Target, the putative nuclease p44 from Clostridia (possibly a single domain of it): MREKVIEQKLRIEVKAKGGLALKFTSPGMAGVPDRIVLTSDGRVYFVELKAPGKHLSPRQVKISCLLEKLGHKVWVIDCLEKVEEFVDEIYSP

Starting binder, a nanobody of 114 residues: QVQLVESGGGLVQVGGSLRLSCVVSGSPFSLADHGWYRQAPGKRREMVADITDIGIITYAGSVKGRFTISRDNAKKTSYLQMNNVKPEDTGVYYCRLQLSRDYWGQGTQVTVSS

The two are predicted to dock like this:
Amino acid sequence: MREKVIEQKLRIEVKAKGGLALKFTSPGMAGVPDRIVLTSDGRVYFVELKAPGKHLSPRQVKISCLLEKLGHKVWVIDCLEKVEEFVDEIYSP
Amino acid sequence: QVQLVESGGGLVQVGGSLRLSCVVSGSPFSLADHGWYRQAPGKRREMVADITDIGIITYAGSVKGRFTISRDNAKKTSYLQMNNVKPEDTGVYYCRLQLSRDYWGQGTQVTVSS
Repeated sequence: MREKVIEQKLRIEVKAKGGLALKFTSPGMAGVPDRIVLTSDGRVYFVELKAPGKHLSPRQVKISCLLEKLGHKVWVIDCLEKVEEFVDEIYSP
Repeated sequence: QVQLVESGGGLVQVGGSLRLSCVVSGSPFSLADHGWYRQAPGKRREMVADITDIGIITYAGSVKGRFTISRDNAKKTSYLQMNNVKPEDTGVYYCRLQLSRDYWGQGTQVTVSS
């Protein structure tokens, strides 16, 4: 299963809930999460997408640690089931 | 509903060992970060150990080298192995599950005696 299939499901399911899953880049900083998820009630989630069996690079691990220290969890999603669980979790009442 | 149930607390002698467990239900456990916190009488609740969903581990300086955090996603359980315990380790130990919000257990008492 390719990362593109996982990305597409994330984007579609977040959009169906009234949110946006946007590509996230930082030209001056390697290893930032792939995606930023925005909800209609003003919440923000950082998401790293991986093809199954792929792992975060050392730089991605370092940036995830930095974001965690700033109070921002990096959600690592590597399969379609985890997309569904993530969307259900962030939209649960 | 998300539920966290700590177990394994009790009385332990200085230099001894104790293993705490936190069983989680009603959540996507594998997506969560997990932690153990403790609170001694008259003190603030403090972080003891944290393990992210991808296995990144952080310890408080006071327990580093003595305590080990781990997780078992299949059993939806987080563990804190406490070795070479000291009197200052006495307190109520709480497990924390971090998802879109924080979930806390009710706590388990650990008392270190000489």

The site combined two helical stretches of the target, one carrying Val61, Cys65 and Glu68 and the other Lys82, Glu85, Phe86 and Glu89, with the segment between them that holds Lys73, Trp75 and Val76. The nanobody approached this mixture of charged and nonpolar groups with all three of its binding loops, CDR1, CDR2 and CDR3. Residues are numbered sequentially along each chain, not by an antibody convention.

All structures and effects on binding described here were computed, and none was measured in a laboratory. Each variant was made from the incumbent, the best design up to that point, and compared with it.

## Variant 1: I56N

The replacement I56N put asparagine in place of the binder's Ile56, a CDR2 residue that rested against Val61 and Cys65 of the target. In terms of binding, it presumably made the nanobody far inferior to the incumbent, and it was dropped. No reliable bound arrangement emerged. An amide gives up favorable contacts with water when pressed against nonpolar groups, and this patch probably offered little in return.

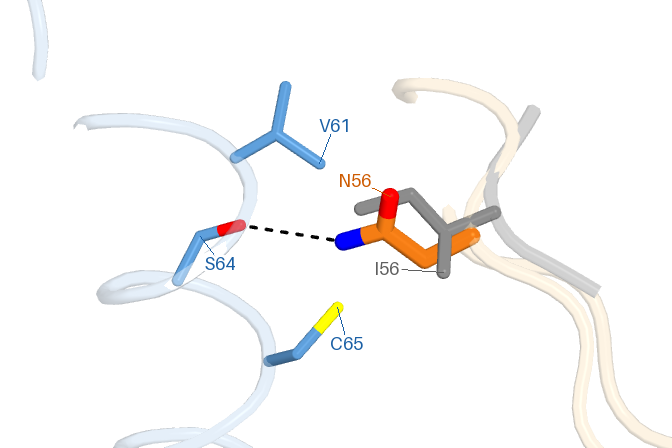
The I56N replacement beside target Val61, Ser64 and Cys65, with the old side chain in gray, the new one in orange and target residues in blue. Dashes in these pictures mark polar contacts in a single prediction; the text goes by what most predictions agree on, which may be fewer bonds.

## Variant 2: L31F and L99I

Both L31F and L99I altered binder leucines that touched the target's Trp75. Leu31, in CDR1, also lay against Lys82, Glu85 and Phe86 and hydrogen-bonded through its backbone to Lys73, while Leu99, in CDR3, also met Glu89. In this variant, the predicted bond with the target was weaker than in the incumbent, and neither replacement was kept. The complex was too uncertain for contacts to be assigned. Both side chains remained hydrophobic, which suggested a problem of shape, though it could have arisen at either position.

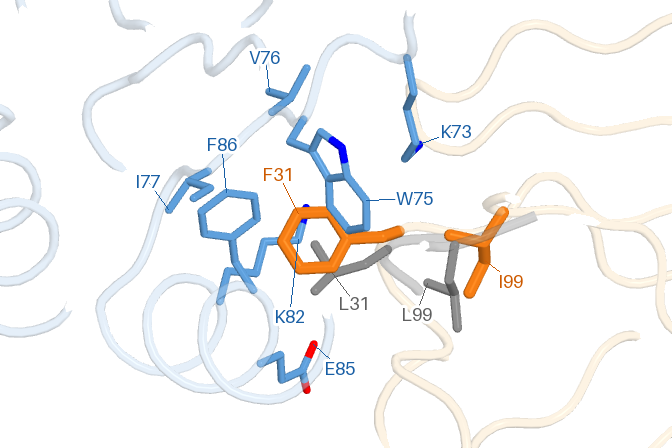
The L31F and L99I replacements, shown with target residues including Lys73, Trp75, Lys82, Glu85 and Phe86.

## Variant 3: L31F

Here L31F was made alone, putting an aromatic ring where the binder's leucine had nestled among target Trp75, Lys82, Glu85 and Phe86. Affinity was expected to decrease, and the incumbent stayed. Again the nanobody found no well-defined placement. The larger, flat ring may have been unable to fit a space that suited leucine. Since L31F sufficed for a loss, the effect of L99I remained unknown.

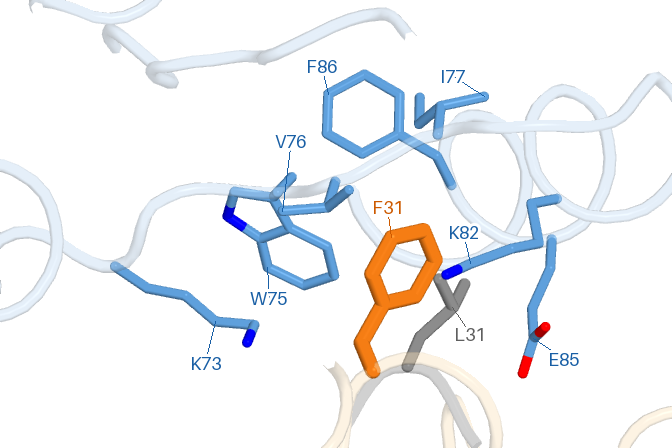
The L31F replacement among target residues including Trp75, Lys82, Glu85 and Phe86.

## Variant 4: S30Y and Y103N

The replacements S30Y and Y103N lay at the rim of the interface. The binder's Ser30, in CDR1, only grazed target Lys82 and Glu85, and its Tyr103, in CDR3, only grazed Glu89. Judged against the incumbent, the variant's modelled hold on the target was much looser, and it was discarded. No dependable pose was obtained, and such faint original contacts did not explain the loss. A bulky Tyr30 might have crowded the helix, or removing the ring at 103 might have unsettled CDR3.

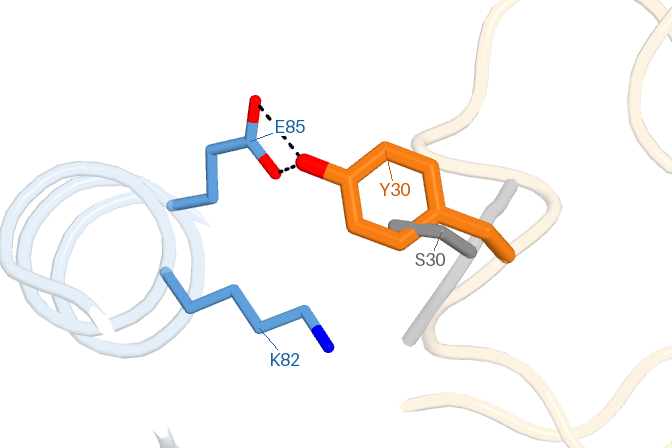
The S30Y replacement near target Lys82 and Glu85.

## Variant 5: Q98E

With Q98E, a negative charge replaced the neutral amide of the binder's Gln98, a CDR3 residue that just brushed target Lys73. The replacement presumably left the nanobody a far poorer binder than the incumbent, and was not retained. Its position on the target could not be predicted with confidence. Although a nearby lysine might seem to invite an acid, Lys73 was already paired with binder Asp33 and Asp53, and target Glu68 was close by. Another carboxylate probably met more repulsion than attraction.

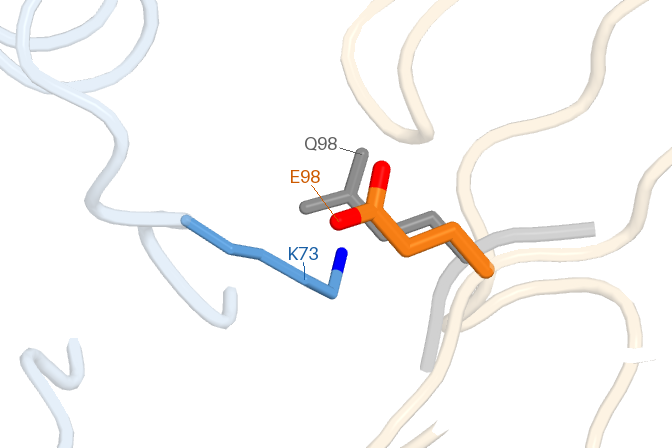
The Q98E replacement beside target Lys73.

## Variant 6: Q98R and L99D

The pair Q98R and L99D placed opposite charges side by side in CDR3. The binder's Gln98 had made only glancing contact with target Lys73, whereas Leu99 had leaned on Trp75 and Glu89. The computed bond with the target was much weaker than in the incumbent, and the pair was set aside. No trustworthy pose resulted. Aspartate at 99 would remove a nonpolar partner from Trp75 and bring like charge toward Glu89, but this variant alone could not apportion the loss.

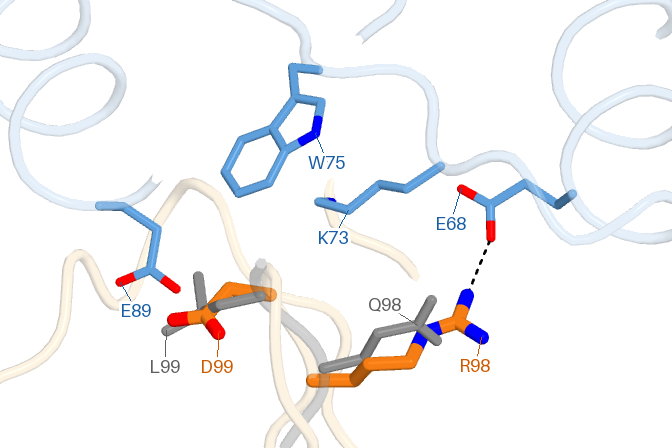
The L99D and Q98R replacements with target Glu68, Lys73, Trp75 and Glu89.

## Variant 7: Q98R

Next, Q98R alone lengthened the binder side chain that had skimmed target Lys73 and gave it a positive charge. Affinity was predicted to increase, and this variant became the incumbent.

Arg98 formed a salt bridge with the target's Glu68, donated a hydrogen bond to the backbone of Gly71 and lay against Lys73. Arginine likely suited the spot because its long stem could pack while its charged tip reached an acid and a backbone carbonyl. The result agreed with the poor showing of glutamate here, and pointed to L99D as the liability in the preceding pair.

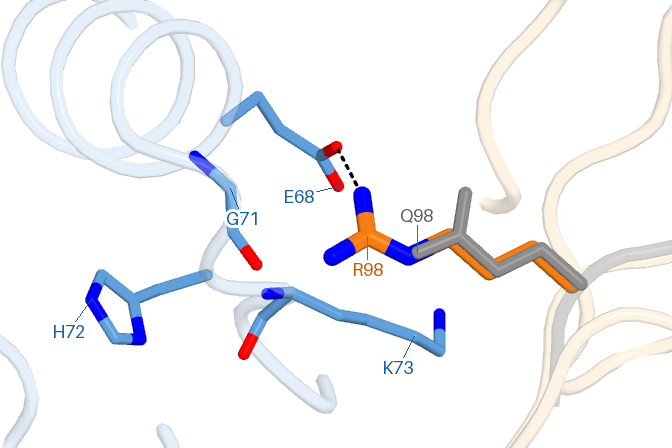
The Q98R replacement with target Glu68, Gly71, His72 and Lys73.

## Variant 8: I54T and S100A

The replacements I54T and S100A added a hydroxyl to CDR2 and removed one from CDR3. The binder's Ile54 had touched target Val76. Its Ser100 had sat against Tyr45, Glu89 and Ile90, hydrogen-bonding to Glu89 through both backbone and side chain. Judged against the incumbent, the variant's predicted hold was firmer, and both replacements were carried forward.

Thr54 touched target Leu56 as well as Val76. Ala100 kept the packing and the backbone hydrogen bond, losing only the bond made by the hydroxyl. Elsewhere, binder Asp33, Thr52 and Ile56 settled against target Lys73, Glu68 and Ser64, respectively. The nanobody may have seated more closely overall, but neither replacement could be credited alone.

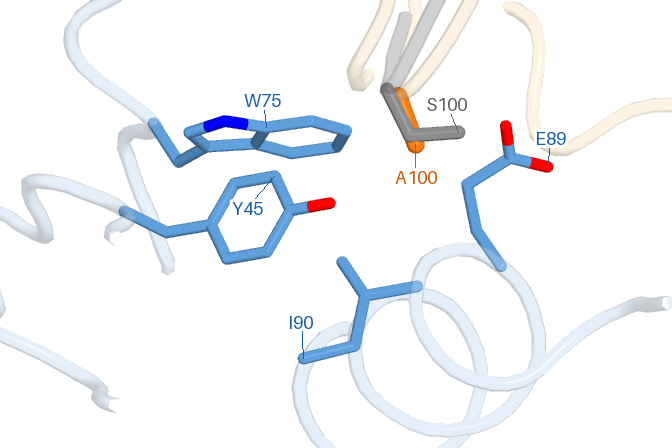
The S100A replacement with target Tyr45, Trp75, Glu89 and Ile90.

## Variant 9: P28G

In CDR1, P28G exchanged the binder's rigid Pro28, which rested on target Glu85, for flexible glycine. This presumably left binding on par with that of the incumbent, which kept its place. Gly28 scarcely reached Glu85, but the neighboring Ser27 came to lie against it, perhaps making up for the missing ring.

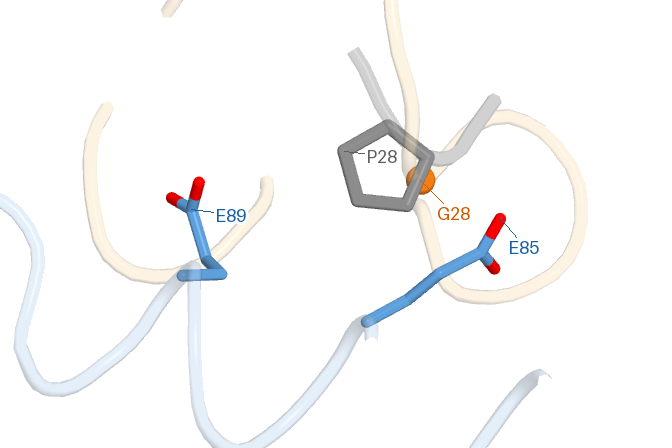
The P28G replacement near target Glu85 and Glu89.

## Variant 10: D53S

The replacement D53S removed a charge from CDR2, where the binder's Asp53 had formed a salt bridge with target Lys73 and a hydrogen bond to the backbone of Val76. In this variant, the modelled bond with the target was stronger, and it became the incumbent.

Ser53 made only a hydrogen bond to Lys73, so the contacts alone did not explain the gain. Binder Asp33 already balanced that lysine, and a second carboxylate may have cost more to strip of water than its salt bridge repaid. A small hydroxyl could engage the lysine more cheaply.

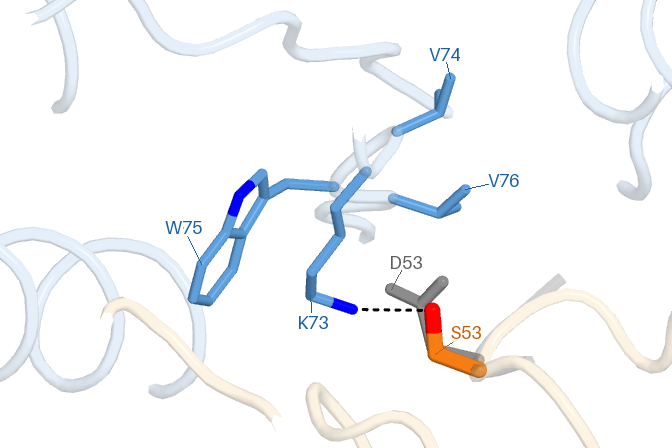
The D53S replacement beside target Lys73, Val74, Trp75 and Val76.

## Variant 11: D33N

With D33N, the binder's Asp33 in CDR1 lost its charge while keeping its size. It had packed against target Lys73 and formed a salt bridge with it, while lying close to the like charge of Glu68. Affinity was expected to fall sharply, and the replacement was rejected.

Asn33 hydrogen-bonded to Glu68 and still touched Lys73, but made no polar bond to the lysine. Binder Arg98 also lost its contacts with Gly71 and Lys73. Relief from repulsion apparently did not compensate here for loosening the network around Lys73.

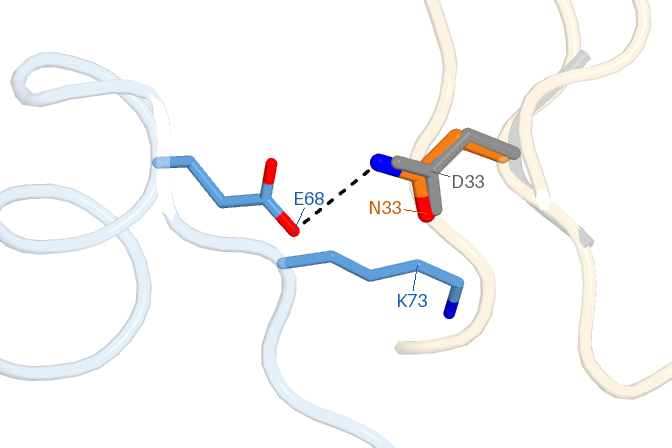
The D33N replacement with target Glu68 and Lys73.

## Variant 12: A100R and R101Y

Two CDR3 neighbors changed in A100R and R101Y. The binder's Ala100 had fitted against target Tyr45, Glu89 and Ile90, and its Arg101 had hydrogen-bonded to the backbone of Ser92 and Pro93. Judged against the incumbent, the variant's computed hold was looser, and neither replacement went forward.

Arg100 kept the backbone bond to Glu89 and the packing on Ile90, and bonded to the backbone of Ile90 and Ser92. However, it left Tyr45 and approached the positive charge of target Arg43. Tyr101 found no lasting contact, and binder Thr52, Ser53 and Ile56 each lost an interaction. Repulsion at 100, a lost anchor at 101, or both may have shifted the nanobody.

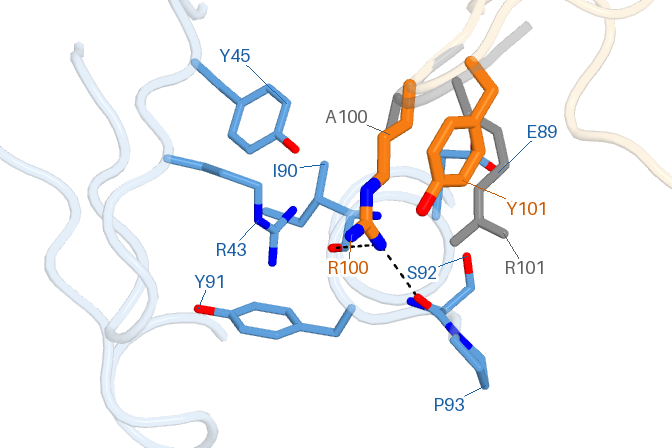
The A100R and R101Y replacements with target residues including Arg43, Tyr45, Glu89, Ile90, Ser92 and Pro93.

## Variant 13: P28G

The replacement P28G was made again, now with Ser53 present, removing the binder proline that lay on target Glu85. In terms of binding, the result was presumably level with the incumbent, and proline stayed. Binder Ser27 again took up contact with Glu85 as Gly28 drew away, and Tyr103 met Glu89, while Thr54 slipped off Val76 and Ile56 off Ser64. These small gains and losses seemed to cancel.

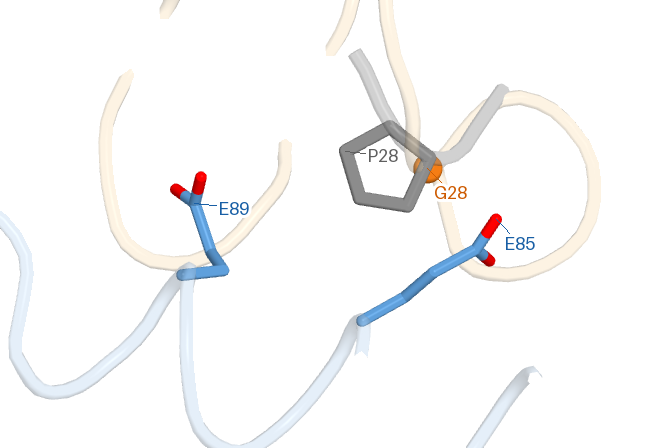
The P28G replacement shown with target Glu85 and Glu89.

## Variant 14: D33N and T54I

Here D33N was combined with T54I, which restored the starting isoleucine. The binder's Asp33 had been paired with target Lys73 near Glu68, and its Thr54 had touched Leu56 and Val76. The predicted bond with the target was about as strong as in the incumbent, which was retained.

Ile54 kept the same partners as threonine, while binder Ile56 lost its packing on Ser64 and Arg98 its packing on Lys73. This time Asn33 hydrogen-bonded to Lys73 as well as Glu68. That bond may explain why the variant fared better than D33N alone, although the contacts did not show how a replacement at 54 would enable it.

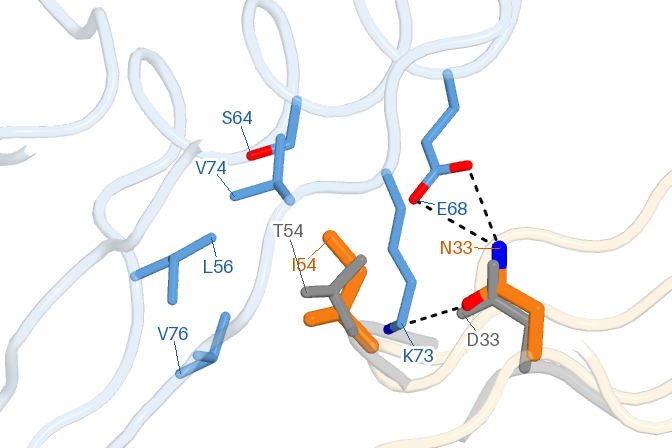
The T54I and D33N replacements with target residues including Leu56, Glu68, Lys73 and Val76.

## Variant 15: T54I

Made alone, T54I exchanged the binder threonine lying against target Leu56 and Val76 for the larger, nonpolar isoleucine. Affinity was expected to stay put, and threonine was kept. Ile54 packed on the same residues, so either branched side chain appeared adequate. This hinted that S100A had contributed more to the gain in variant 8, though the surrounding sequence had since changed.

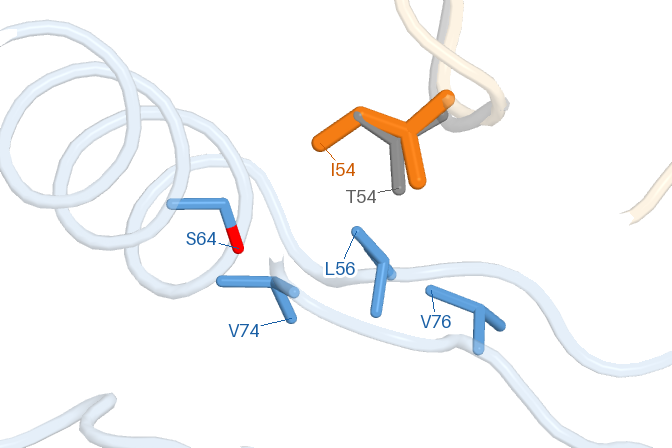
The T54I replacement with target Leu56, Ser64, Val74 and Val76.

## Variant 16: D33N and A100S

In this variant D33N accompanied A100S, a return to the starting serine. The binder's Asp33 had formed the salt bridge with target Lys73, and its Ala100 had touched Tyr45, Glu89 and Ile90. Judged against the incumbent, the modelled hold was far looser, and the pair was dropped.

Asn33 bonded only to Glu68. Ser100 regained its side-chain bond to Glu89 but left Tyr45 and Ile90, and binder Ile56 and Arg98 lost their packing on Ser64 and Lys73, respectively. Because D33N alone had caused a large predicted loss, the serine could not be blamed separately. Across the Asn33 variants, the losses coincided with the absence of a polar bond from that residue to Lys73.

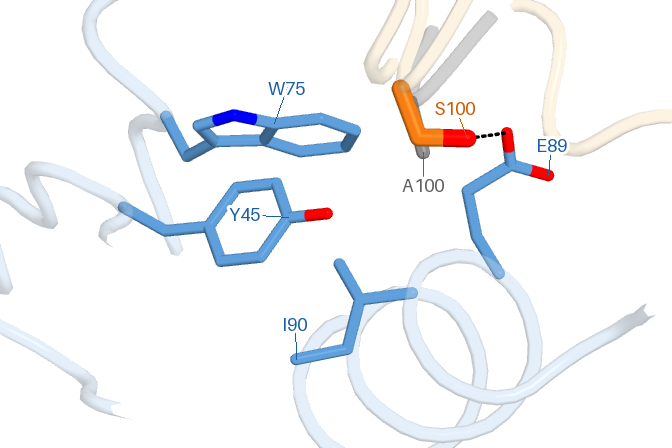
The A100S replacement with target Tyr45, Trp75, Glu89 and Ile90.

## Variant 17: L99M

The replacement L99M put a longer, unbranched side chain where the binder's Leu99 lay against target Trp75 and Glu89. It presumably made the nanobody far inferior to the incumbent in binding, and leucine was retained. Met99 touched the same residues, but the adjacent Arg98 lost its hydrogen bond to Gly71 and its packing on Lys73. Leucine's shape may therefore have helped to position its neighbor, something hydrophobicity alone could not do.

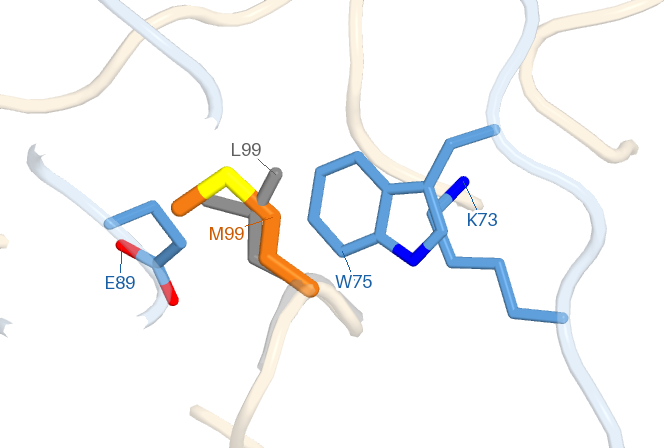
The L99M replacement with target Lys73, Trp75 and Glu89.

## The resulting design

The best design overall was variant 10, which carried D53S, I54T, Q98R and S100A: QVQLVESGGGLVQVGGSLRLSCVVSGSPFSLADHGWYRQAPGKRREMVADITSTGIITYAGSVKGRFTISRDNAKKTSYLQMNNVKPEDTGVYYCRLRLARDYWGQGTQVTVSS

It was predicted to bind far better than the starting nanobody, although its interface was modelled with only moderate confidence.

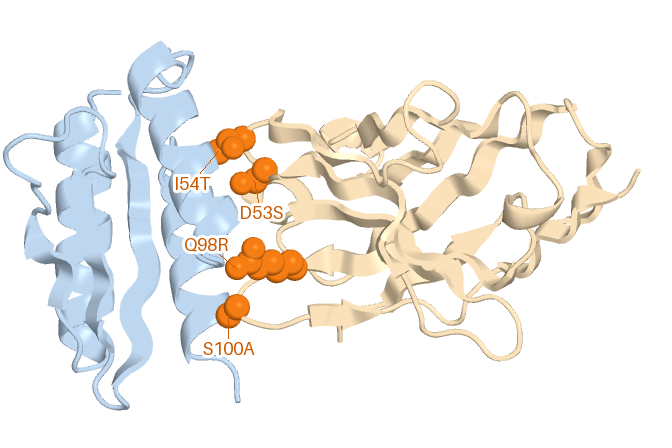
The whole final complex, with the target in pale blue, the binder in pale orange and the side chains that differ from the start as orange spheres.

## What the target favored

The predictions favored a specific polar arrangement around the target's Lys73 and Glu68. The binder's Asp33 paired with the lysine, a small neutral Ser53 added a hydrogen bond, and Arg98 reached Glu68 and the Gly71 backbone. Acids at 53 and 98 were disfavored, and asparagine at 33 was tolerated only in the variant where it still bonded to Lys73.

Around that center, the predictions favored nonpolar side chains of particular shapes: leucines at binder positions 31 and 99 against target Trp75, and isoleucine at 56 against Cys65. Phenylalanine at 31, methionine or aspartate at 99, and asparagine at 56 were the choices to avoid. On less direct evidence, they favored a small Ala100 against target Tyr45, Glu89 and Ile90, followed by Arg101 bonding to the end of the target chain, and they disfavored the pairs A100R with R101Y and S30Y with Y103N. Binder positions 28 and 54 allowed more freedom, with proline or glycine at the first and threonine or isoleucine at the second giving similar predicted binding.